The target is holo-[acyl-carrier-protein] synthase from Helicobacter.

Target sequence: MIEIGIDLVAIARFESFIQKFGEKGLLKFLNPQEITFIKTAQNAAGFWAAKEACSKALKCGISKELGFHDILISKSPKGAPLLTLKDEKMLYFNVSYLSLSISHDSGFAIAAVVANFNN

Starting antibody Fv, with its heavy chain (HC) and light chain (LC) each numbered sequentially: VH: EVQLVESGGGLVQPGRSLRLSCTASGFTFSDHWMSWVRQAPGKGLEWVAEILTKDMGYHTEYAESVKGRFTISRDDSKSIVYLQMNSLRTEDTALYYCTREPDNEGDLDDDVRFAFDVWGKGTTVTVSS VL: DIQMTQSPSSVSASVGDRVTITCRASQSIYKQPNWYQQKPGKAPKLLIYAASNLESGVPSRFSGSGSGTDFTLTISSLQPEDFASYFCQQMWLYPATFGGGTKVEME

The predicted pose of the binder on its target:
């Protein structure tokens, strides 16, 4: 079974947020390891959209069931964003794998997440 | 009532070790980032270390002056934060405060409080020959 | 690291006076300084967070202002309980850093 989630966010929200709260502020929705990938507000907006899209693919939204820090984003050797969950959340949601794509244009970031579930 | 109570301070010789404890009560300890801040006699305040919550892997950060010598840790089941201080130096002599940061739940647009909103009374560490 | 340079180091003032304390960050921290009050022999107490927001229970005679690198704490009419040391602080970047403090003393 396959589910999809999509999220779109204004990059300007993240420009304002980072300007106000700095690197420490990013910890509100990013894990420490993920901050190393953030060079710009556009990058941060993309990671936010990815985590929101993931929560929509799992039909729960960001909640006690699935928090921002339960969703893990990394990069492939060629720089493509990768998304997974903490091991206990992969089991809880019965997820086999997640696919992520992020794009940005005209002041917005968009992310799509496809979730594939175990039988 | 929200409280932080530090203990474990004392007089030690340079090169020795000491472990500070901070017992928290009156709030959901596991939801809060915790820090140690110290104040040398007659001096200003210096942040020492911070530990984040379980959902963030208990990530730690240290002041450069203590990195490699001090270790911050927490036990959420007991509502205690610790500071293990190794290879103590005379410049580590200070009153050590345990501090809490507010829980910053909510949307990006909500007000965010990055501050030390609760302080203990401190525990004194004296490093002297 | 972000240095917080606080001035003056001390102020002699009387009850009823207006007191202004300044703090300069070595780089922009937007509106992220906090202000703490410390009475002799006591732990610091949060007064103001994010440059201008009063912590709950703090009297309205305390106010904060500024953005970027230059910030002020103002006590509009000094009260007897306000004789203390005041510290600005930033947590915008690790490491968190404090200003050197300003001691407000009875004239």
């Amino acid at each position: 079974m396959i589910e999809i989630g999509i999220d779109l966010v204004a990059i300007a929200r993240f420009e304002s947020f980072i300007q106000k709260f700095g690197e420490k502020g990013l910890l509100k929705f990013l894990n420490p390891q993920e901050i190393t990938f953030i060079k710009t507000a556009q990058n941060a907006a993309g990671f936010w959209a990815a985590k929101e899209a993931c929560s929509k693919a799992l039909k729960c939204g960001i909640s006690k069931e699935l928090g921002f820090h339960d969703i893990l984003i990394s990069k492939s050797p060629k720089g493509a964003p990768l998304l997974t969950l903490k091991d206990e959340k992969m089991l809880y949601f019965n997820v086999s794998y997640l696919s992520l794509s992020i794009s940005h244009d005209s002041g917005f970031a968009i992310a799509a997440v496809v979730a594939n579930f175990n039988n | 009532e929200v409280q932080l109570v530090e203990s474990g301070g004392g007089l030690v010789q340079p090169g020795r070790s000491l472990r500070l404890s901070c017992t928290a009560s009156g709030f959901t300890f596991s939801d809060h980032w915790m820090s140690w801040v110290r104040q040398a006699p007659g001096k200003g305040l210096e942040w020492v270390a911070e530990i984040l919550t379980k959902d963030m892997g208990y990530h730690t950060e240290y002041a450069e002056s203590v990195k490699g010598r001090f270790t911050i840790s927490r036990d959420d089941s007991k509502s205690i934060v610790y500071l293990q201080m190794n290879s103590l130096r005379t410049e580590d002599t200070a009153l050590y405060y345990c501090t809490r940061e507010p829980d910053n739940e909510g949307d990006l647009d909500d007000d965010v409080r990055f501050a030390f909103d609760v302080w203990g009374k401190g525990t004194t560490v004296t490093v002297s020959s | 690291d972000i240095q917080m340079t606080q001035s003056p180091s001390s102020v002699s003032a009387s009850v009823g006076d207006r007191v202004t304390i300044t703090c300069r960050a070595s780089q922009s921290i937007y509106k992220q300084p906090n202000w703490y009050q410390q009475k002799p022999g006591k732990a610091p107490k949060l007064l103001i967070y994010a440059a201008s927001n009063l912590e709950s229970g703090v009297p309205s005679r305390f106010s904060g202002s500024g953005s970027g690198t230059d910030f002020t704490l103002t006590i509009s009419s000094l009260q007897p309980e306000d004789f203390a040391s005041y510290f600005c602080q930033q947590m915008w970047l690790y490491p968190a850093t404090f200003g050197g403090g300003t001691k407000v003393e009875m004239e």

All structures here were modeled, so every effect on binding is a prediction rather than a measurement.

## Variant 1: HC position 112

With V to L at position 112 in CDR-H3, predicted affinity rose sharply. HC V112 had rested against target F21, and the leucine kept that contact while also reaching target F17 and K28. Leucine is one carbon larger and branches farther from the backbone, which probably let it cover more of this aromatic, helical surface. Elsewhere, HC M56 gained contact with target P32, and LC Y94 with target E23. This variant became the parent sequence.

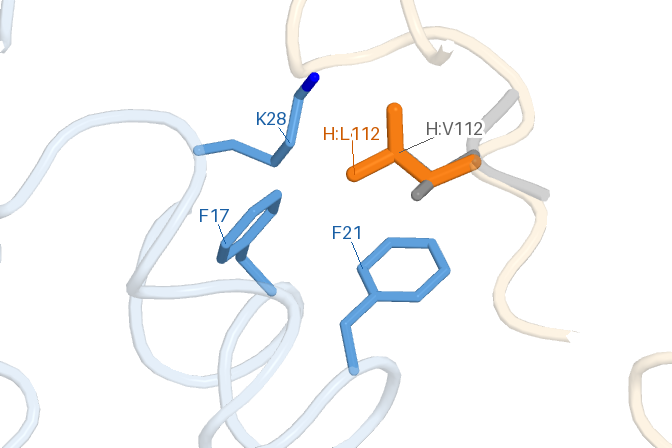
V to L at HC position 112 beside target F17, F21 and K28, with the old side chain gray, the new one orange and target residues blue. Here and below, any dashes link polar atoms that lie close in one sampled model; the text counts only contacts that most of the models share.

## Variant 2: HC position 113

The neighboring mutation, R to S at position 113, was predicted to weaken binding. Neither side chain made a steady contact with the target, yet HC F114 and LC Q32 both lost their packing against target F21, and HC M56 lost target P32. The arginine may have helped indirectly by shaping CDR-H3, and it stayed in the parent sequence.

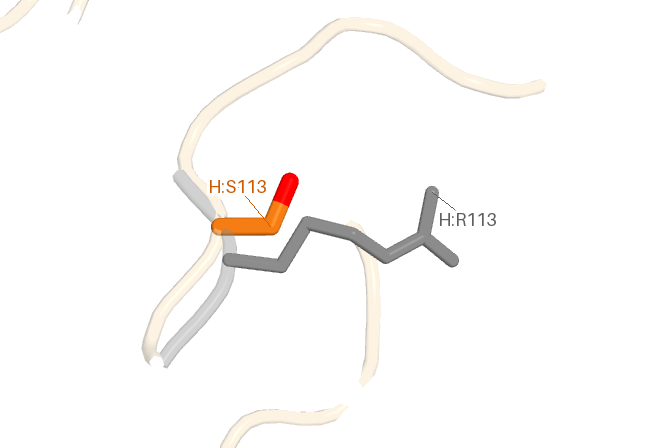
R to S at HC position 113, with no target residue near enough to be drawn.

## Variant 3: HC positions 56, 108 and 114, LC position 92

This variant combined M to D at position 56, L to W at position 108 and F to L at position 114 in the HC with W to D at LC position 92. It was expected to be a much weaker binder.

In the parent sequence, HC M56 touched target L27, P32 and H69, and HC L108 lay against target F17, F29 and W48. HC F114 and LC W92 both met target F21. The variant could not be placed reliably, so its contacts are unknown. Putting charged aspartates where nonpolar groups had packed was plausibly costly, but no single mutation can be blamed. None was kept.

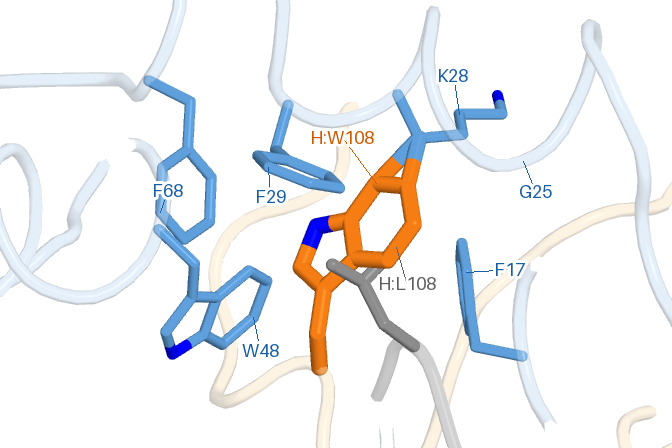
L to W at HC position 108, with target F17, F29, W48 and F68 among the residues drawn.

## Variant 4: HC positions 52 and 112, LC positions 30 and 93

The HC received L to V at position 52 and L to G at position 112, and the LC received Y to H at position 30 and L to F at position 93. Predicted affinity fell steeply.

Previously, HC L52 had grazed target P32, LC Y30 had covered target Q19 and K20, and LC L93 had met target E23. No trustworthy arrangement emerged for the new complex. Glycine removed the side chain that had spanned target F17, F21 and K28, making it a reasonable suspect after variant 1, although its effect was not isolated. The parent sequence was unchanged.

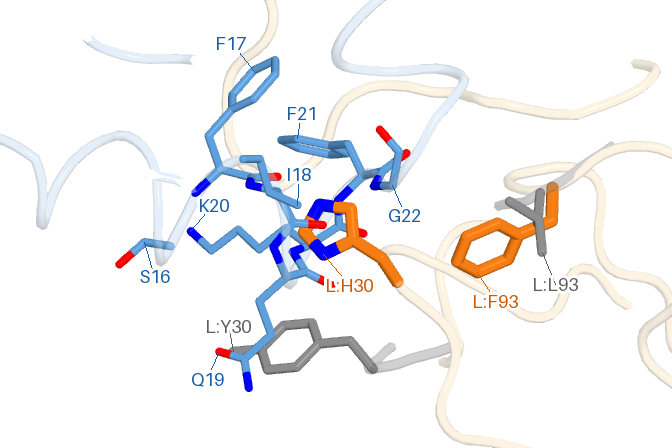
L to F at LC position 93 and Y to H at LC position 30, laid onto the pose of the parent sequence near target S16 through G22.

## Variant 5: HC position 114

F to Y at position 114 in CDR-H3 was predicted to weaken binding greatly. HC F114 had nestled against target F21, K24 and G25, whereas the tyrosine variant had no dependable binding pose. A glycine in a helix leaves a shallow hollow where a ring can approach the backbone. The added hydroxyl may have lacked room there, or been buried without a hydrogen-bond partner. Phenylalanine was retained.

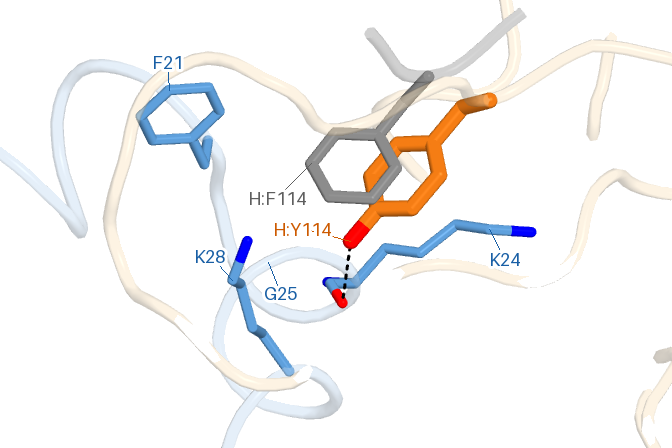
F to Y at HC position 114, next to target F21, K24, G25 and K28.

## Variant 6: HC position 106

G to L at position 106, also in CDR-H3, was predicted to strengthen binding. The glycine had made no lasting contact, but HC L106 reached target F17, K28, F29, W48 and F68. HC W33 also gained packing against target K28. The likely benefit was burial of a largely aromatic patch that glycine, having no side chain, could not fill. This variant became the parent sequence.

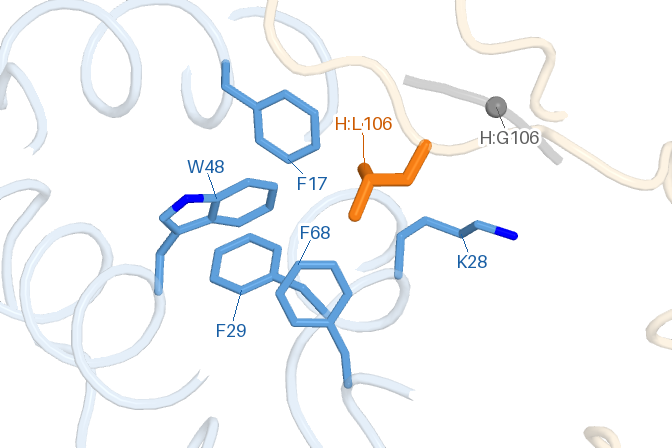
G to L at HC position 106 among target F17, K28, F29, W48 and F68, with the earlier binder laid onto the new pose.

## Variant 7: HC position 114

With F to W at position 114, the antibody was expected to be a far weaker binder. Both rings touched target F21, K24, G25 and K28, so their own contacts did not explain the drop. However, HC N104 lost its backbone hydrogen bond with target K28, and LC Y94 lost its packing against target E23. The larger indole may have pushed nearby parts of the interface out of place. The mutation was dropped.

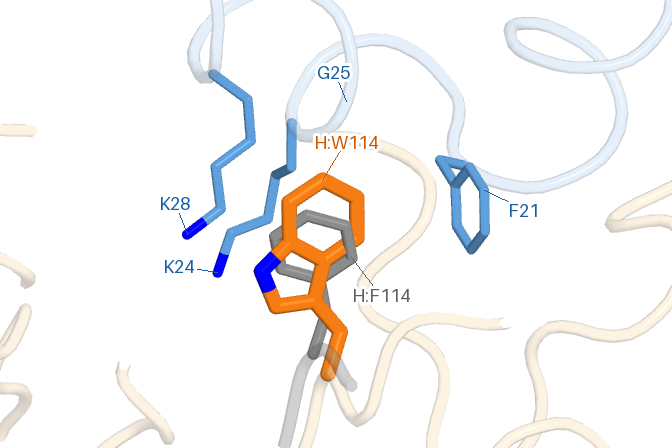
F to W at HC position 114, shown with target F21, K24, G25 and K28.

## Variant 8: HC position 109

After D to Y at position 109 in CDR-H3, predicted affinity fell. HC D109 had formed a salt bridge with target R13. Tyrosine still hydrogen-bonded to that arginine and lay against it, but the charge pairing was gone, as was the contact between HC L108 and target R13. A negative charge seemed to serve better here than a larger neutral surface, and the aspartate stayed.

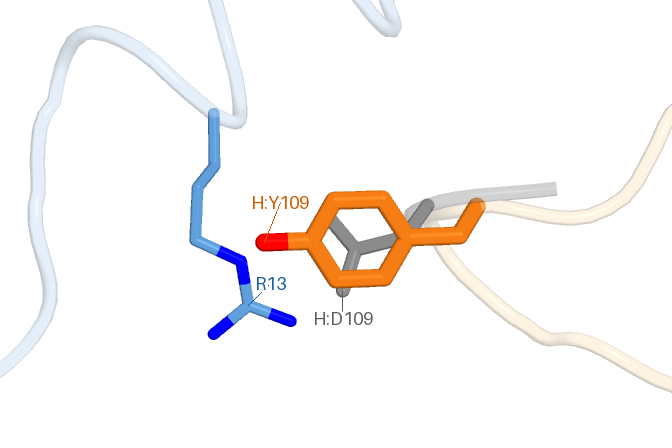
D to Y at HC position 109, beside target R13.

## Variant 9: HC positions 56 and 106, LC positions 30 and 92

Here M to Y at position 56 and L to I at position 106 in the HC accompanied Y to E at position 30 and W to F at position 92 in the LC. Together they were predicted to weaken binding.

HC Y56 formed hydrogen bonds to target H69 and the backbone of target L27 but gave up target P32, while HC I106 no longer reached target F29. LC E30 kept the tyrosine's packing partners. LC F92, which has no ring NH, lacked the tryptophan's hydrogen bond to the backbone of target Q19. Hydrogen bonds from HC D55 to target H69 and from LC Q32 to the backbone of target K20 also disappeared. These scattered losses apparently outweighed the gains, and the set was not carried forward.

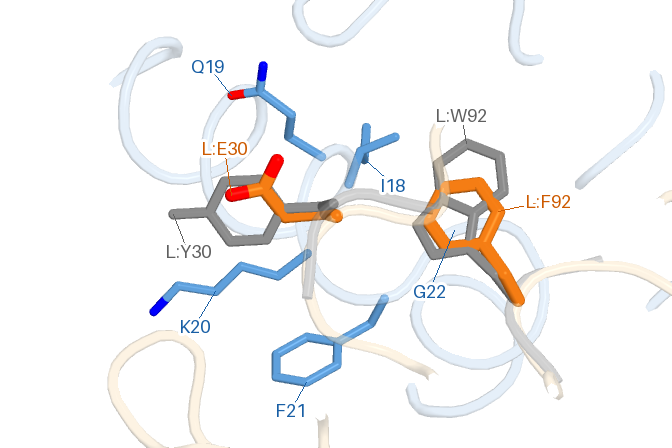
W to F at LC position 92 and Y to E at LC position 30, alongside target I18 through G22.

## Variant 10: HC positions 108 and 114, LC positions 30 and 94

The mutations were L to N at position 108 and F to N at position 114 in the HC, plus Y to R at position 30 and Y to D at position 94 in the LC. Predicted affinity fell by a wide margin.

HC N108 lost the leucine's contacts with target R13, F14, F17 and W48, and HC N114 retained only target K24. The antibody sat differently, with salt bridges from LC R30 to target E23 and from LC D94 to target K28. Exposed charge pairs compete with water, so they probably could not replace the lost nonpolar packing. The parent sequence stood.

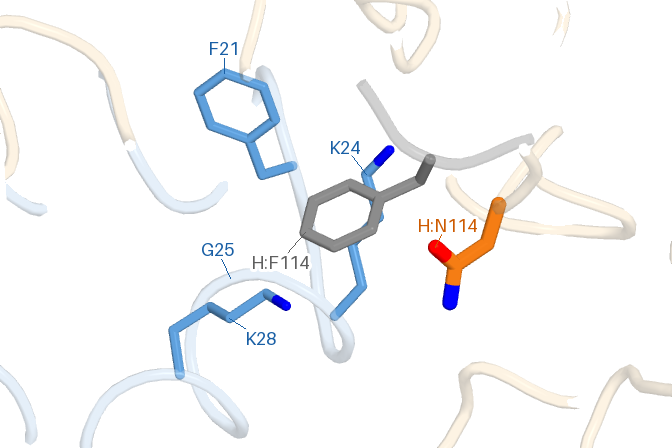
F to N at HC position 114, with target F21, K24, G25 and K28.

## Variant 11: HC position 114

F to A at position 114 gave what was expected to be a weaker binder. The methyl group held none of the ring's contacts with target F21, K24, G25 and K28. HC D111 gained contact with target F21, but HC N104 lost its backbone hydrogen bond with target K28, and LC Q32 let go of target K20. The predicted penalty was milder than for tyrosine or tryptophan, suggesting that this site tolerated a gap better than extra bulk. HC F114 remained.

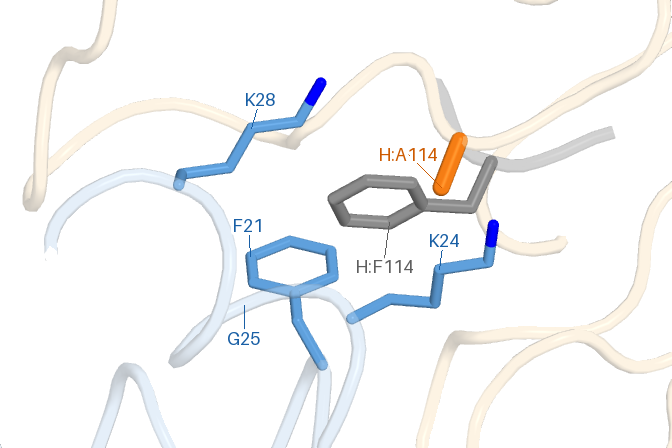
F to A at HC position 114, opposite target F21, K24, G25 and K28.

## Variant 12: HC position 59, LC position 29

When H to W at HC position 59 was paired with I to E at LC position 29, predicted affinity rose. In CDR-H2, HC W59 kept the histidine's contact with target P32 and extended to target Q33. In CDR-L1, position 29 had no steady target contact before or after. Elsewhere, HC D111 gained a salt bridge with target K20, while LC Y30 stopped packing against that lysine. This comparison alone could not divide the credit, and both mutations entered the parent sequence.

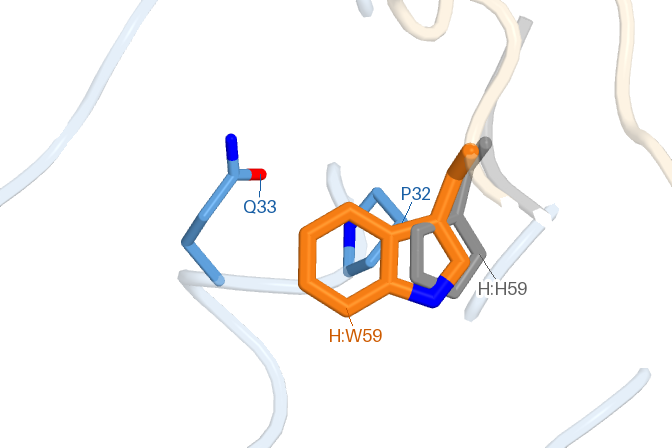
H to W at HC position 59, near target P32 and Q33.

## Variant 13: HC positions 106, 108 and 112, LC position 92

This variant carried L to R at HC position 106, L to I at HC positions 108 and 112, and W to L at LC position 92. It was predicted to weaken binding severely.

HC R106 only brushed target K28, abandoning the aromatic patch that leucine had filled. Both isoleucines still met aromatic target residues, and LC L92 still touched target F21. Other losses included the salt bridge between HC D111 and target K20. A positive charge at a nonpolar site beside a lysine was a plausible cause, though it was not tested alone. All four mutations were discarded.

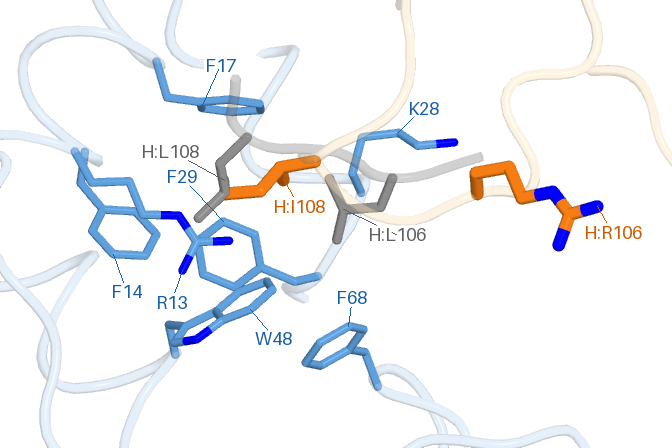
L to I at HC position 108 and L to R at HC position 106, with target R13, F14, F17, K28, F29, W48 and F68.

## Variant 14: HC position 57

G to D at position 57 in CDR-H2 left predicted affinity about the same. Glycine had no steady partner, and the aspartate only skimmed K86 in a target loop. Although the charges were complementary, so marginal a contact probably offered little. The parent sequence kept its glycine.

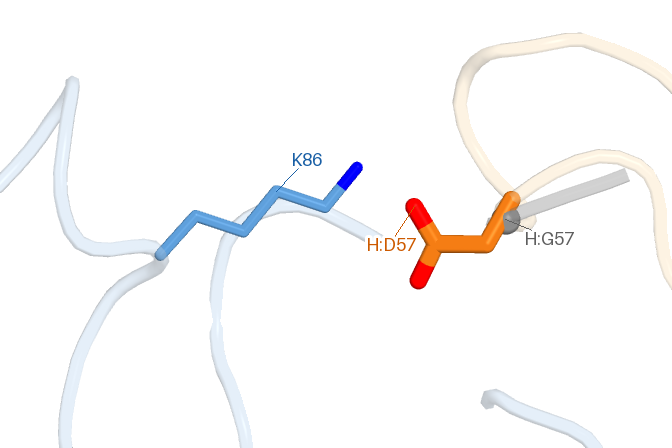
G to D at HC position 57, near target K86.

## Variant 15: HC position 59

The reversal W to H at position 59 made little difference to predicted affinity. Histidine held on to target P32 and lost target Q33, so the extra reach of tryptophan appeared dispensable. Because LC E29 was still present, it may have contributed to the gain in variant 12, perhaps through loop shape or long-range attraction to target lysines. No direct contact established this. HC W59 stayed in the parent sequence.

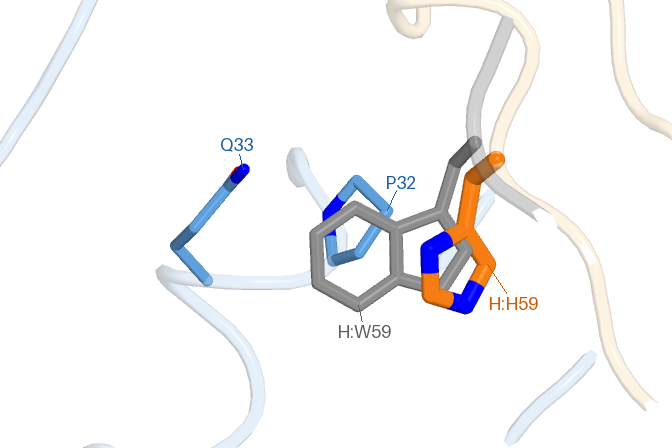
W to H at HC position 59, beside target P32 and Q33.

## Variant 16: HC positions 56 and 110, LC positions 93 and 96

M to I at position 56 and D to G at position 110 in the HC came with L to R at position 93 and A to L at position 96 in the LC. The result was expected to be a stronger binder.

HC I56 kept target P32 and H69 but lost target L27. Before and after mutation, HC position 110 only grazed target F21, and LC position 93 only grazed target E23. LC L96 made a faint new contact with target K24, while framework residue HC E61 came near the like-charged target E23. These contacts did not explain the improvement, and no mutation was isolated. All four were kept.

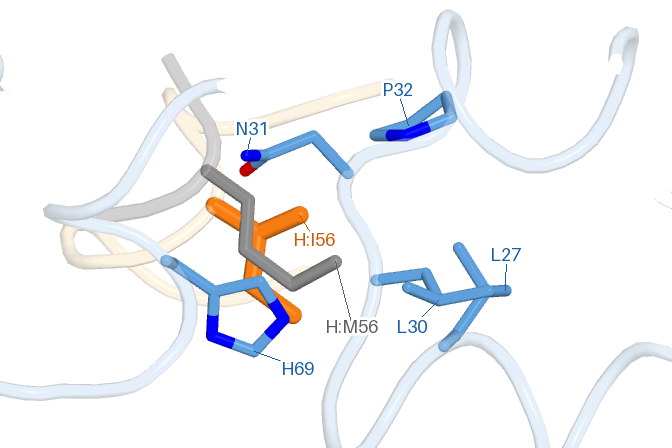
M to I at HC position 56, with target L27, L30, N31, P32 and H69.

## The resulting design and what the predictions favored

Variant 16 was the best of the series, with predicted affinity far above that of the starting antibody. It differed from the start at HC I56, W59, L106, G110 and L112, and at LC E29, R93 and L96.

Final sequence: VH: EVQLVESGGGLVQPGRSLRLSCTASGFTFSDHWMSWVRQAPGKGLEWVAEILTKDIGYWTEYAESVKGRFTISRDDSKSIVYLQMNSLRTEDTALYYCTREPDNELDLDGDLRFAFDVWGKGTTVTVSS VL: DIQMTQSPSSVSASVGDRVTITCRASQSEYKQPNWYQQKPGKAPKLLIYAASNLESGVPSRFSGSGSGTDFTLTISSLQPEDFASYFCQQMWRYPLTFGGGTKVEME

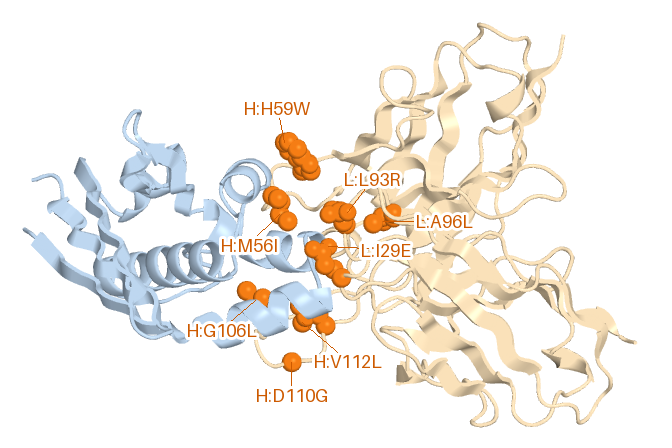
The whole final complex, with the target pale blue, the binder pale orange and side chains that differ from the start as orange spheres.

Above all, the predictions favored nonpolar CDR-H3 side chains fitted to the target's aromatic helical surface. Leucine was preferred to glycine at HC position 106, against target F17, W48 and F68, and to valine at HC position 112, against target F17 and F21. HC position 114 called for phenylalanine, which outperformed tyrosine, tryptophan and alanine. HC L108 and LC W92 also packed against the target, although they were only ever mutated alongside other residues.

Around this core, the favored design placed acidic residues opposite basic ones: HC D109 with target R13, HC D111 with target K20, and HC E50 and E101 with target K24. Only the first pairing was tested directly. HC position 57 accepted glycine or aspartate, and HC position 59 histidine or tryptophan.

The predictions argued against resizing HC F114, trading the charge of HC D109 for an aromatic ring, or assuming that HC R113 was expendable because it lacked target contacts. They also disfavored combinations that put polar or charged side chains at HC positions 106, 108 and 114, where close nonpolar packing fared best.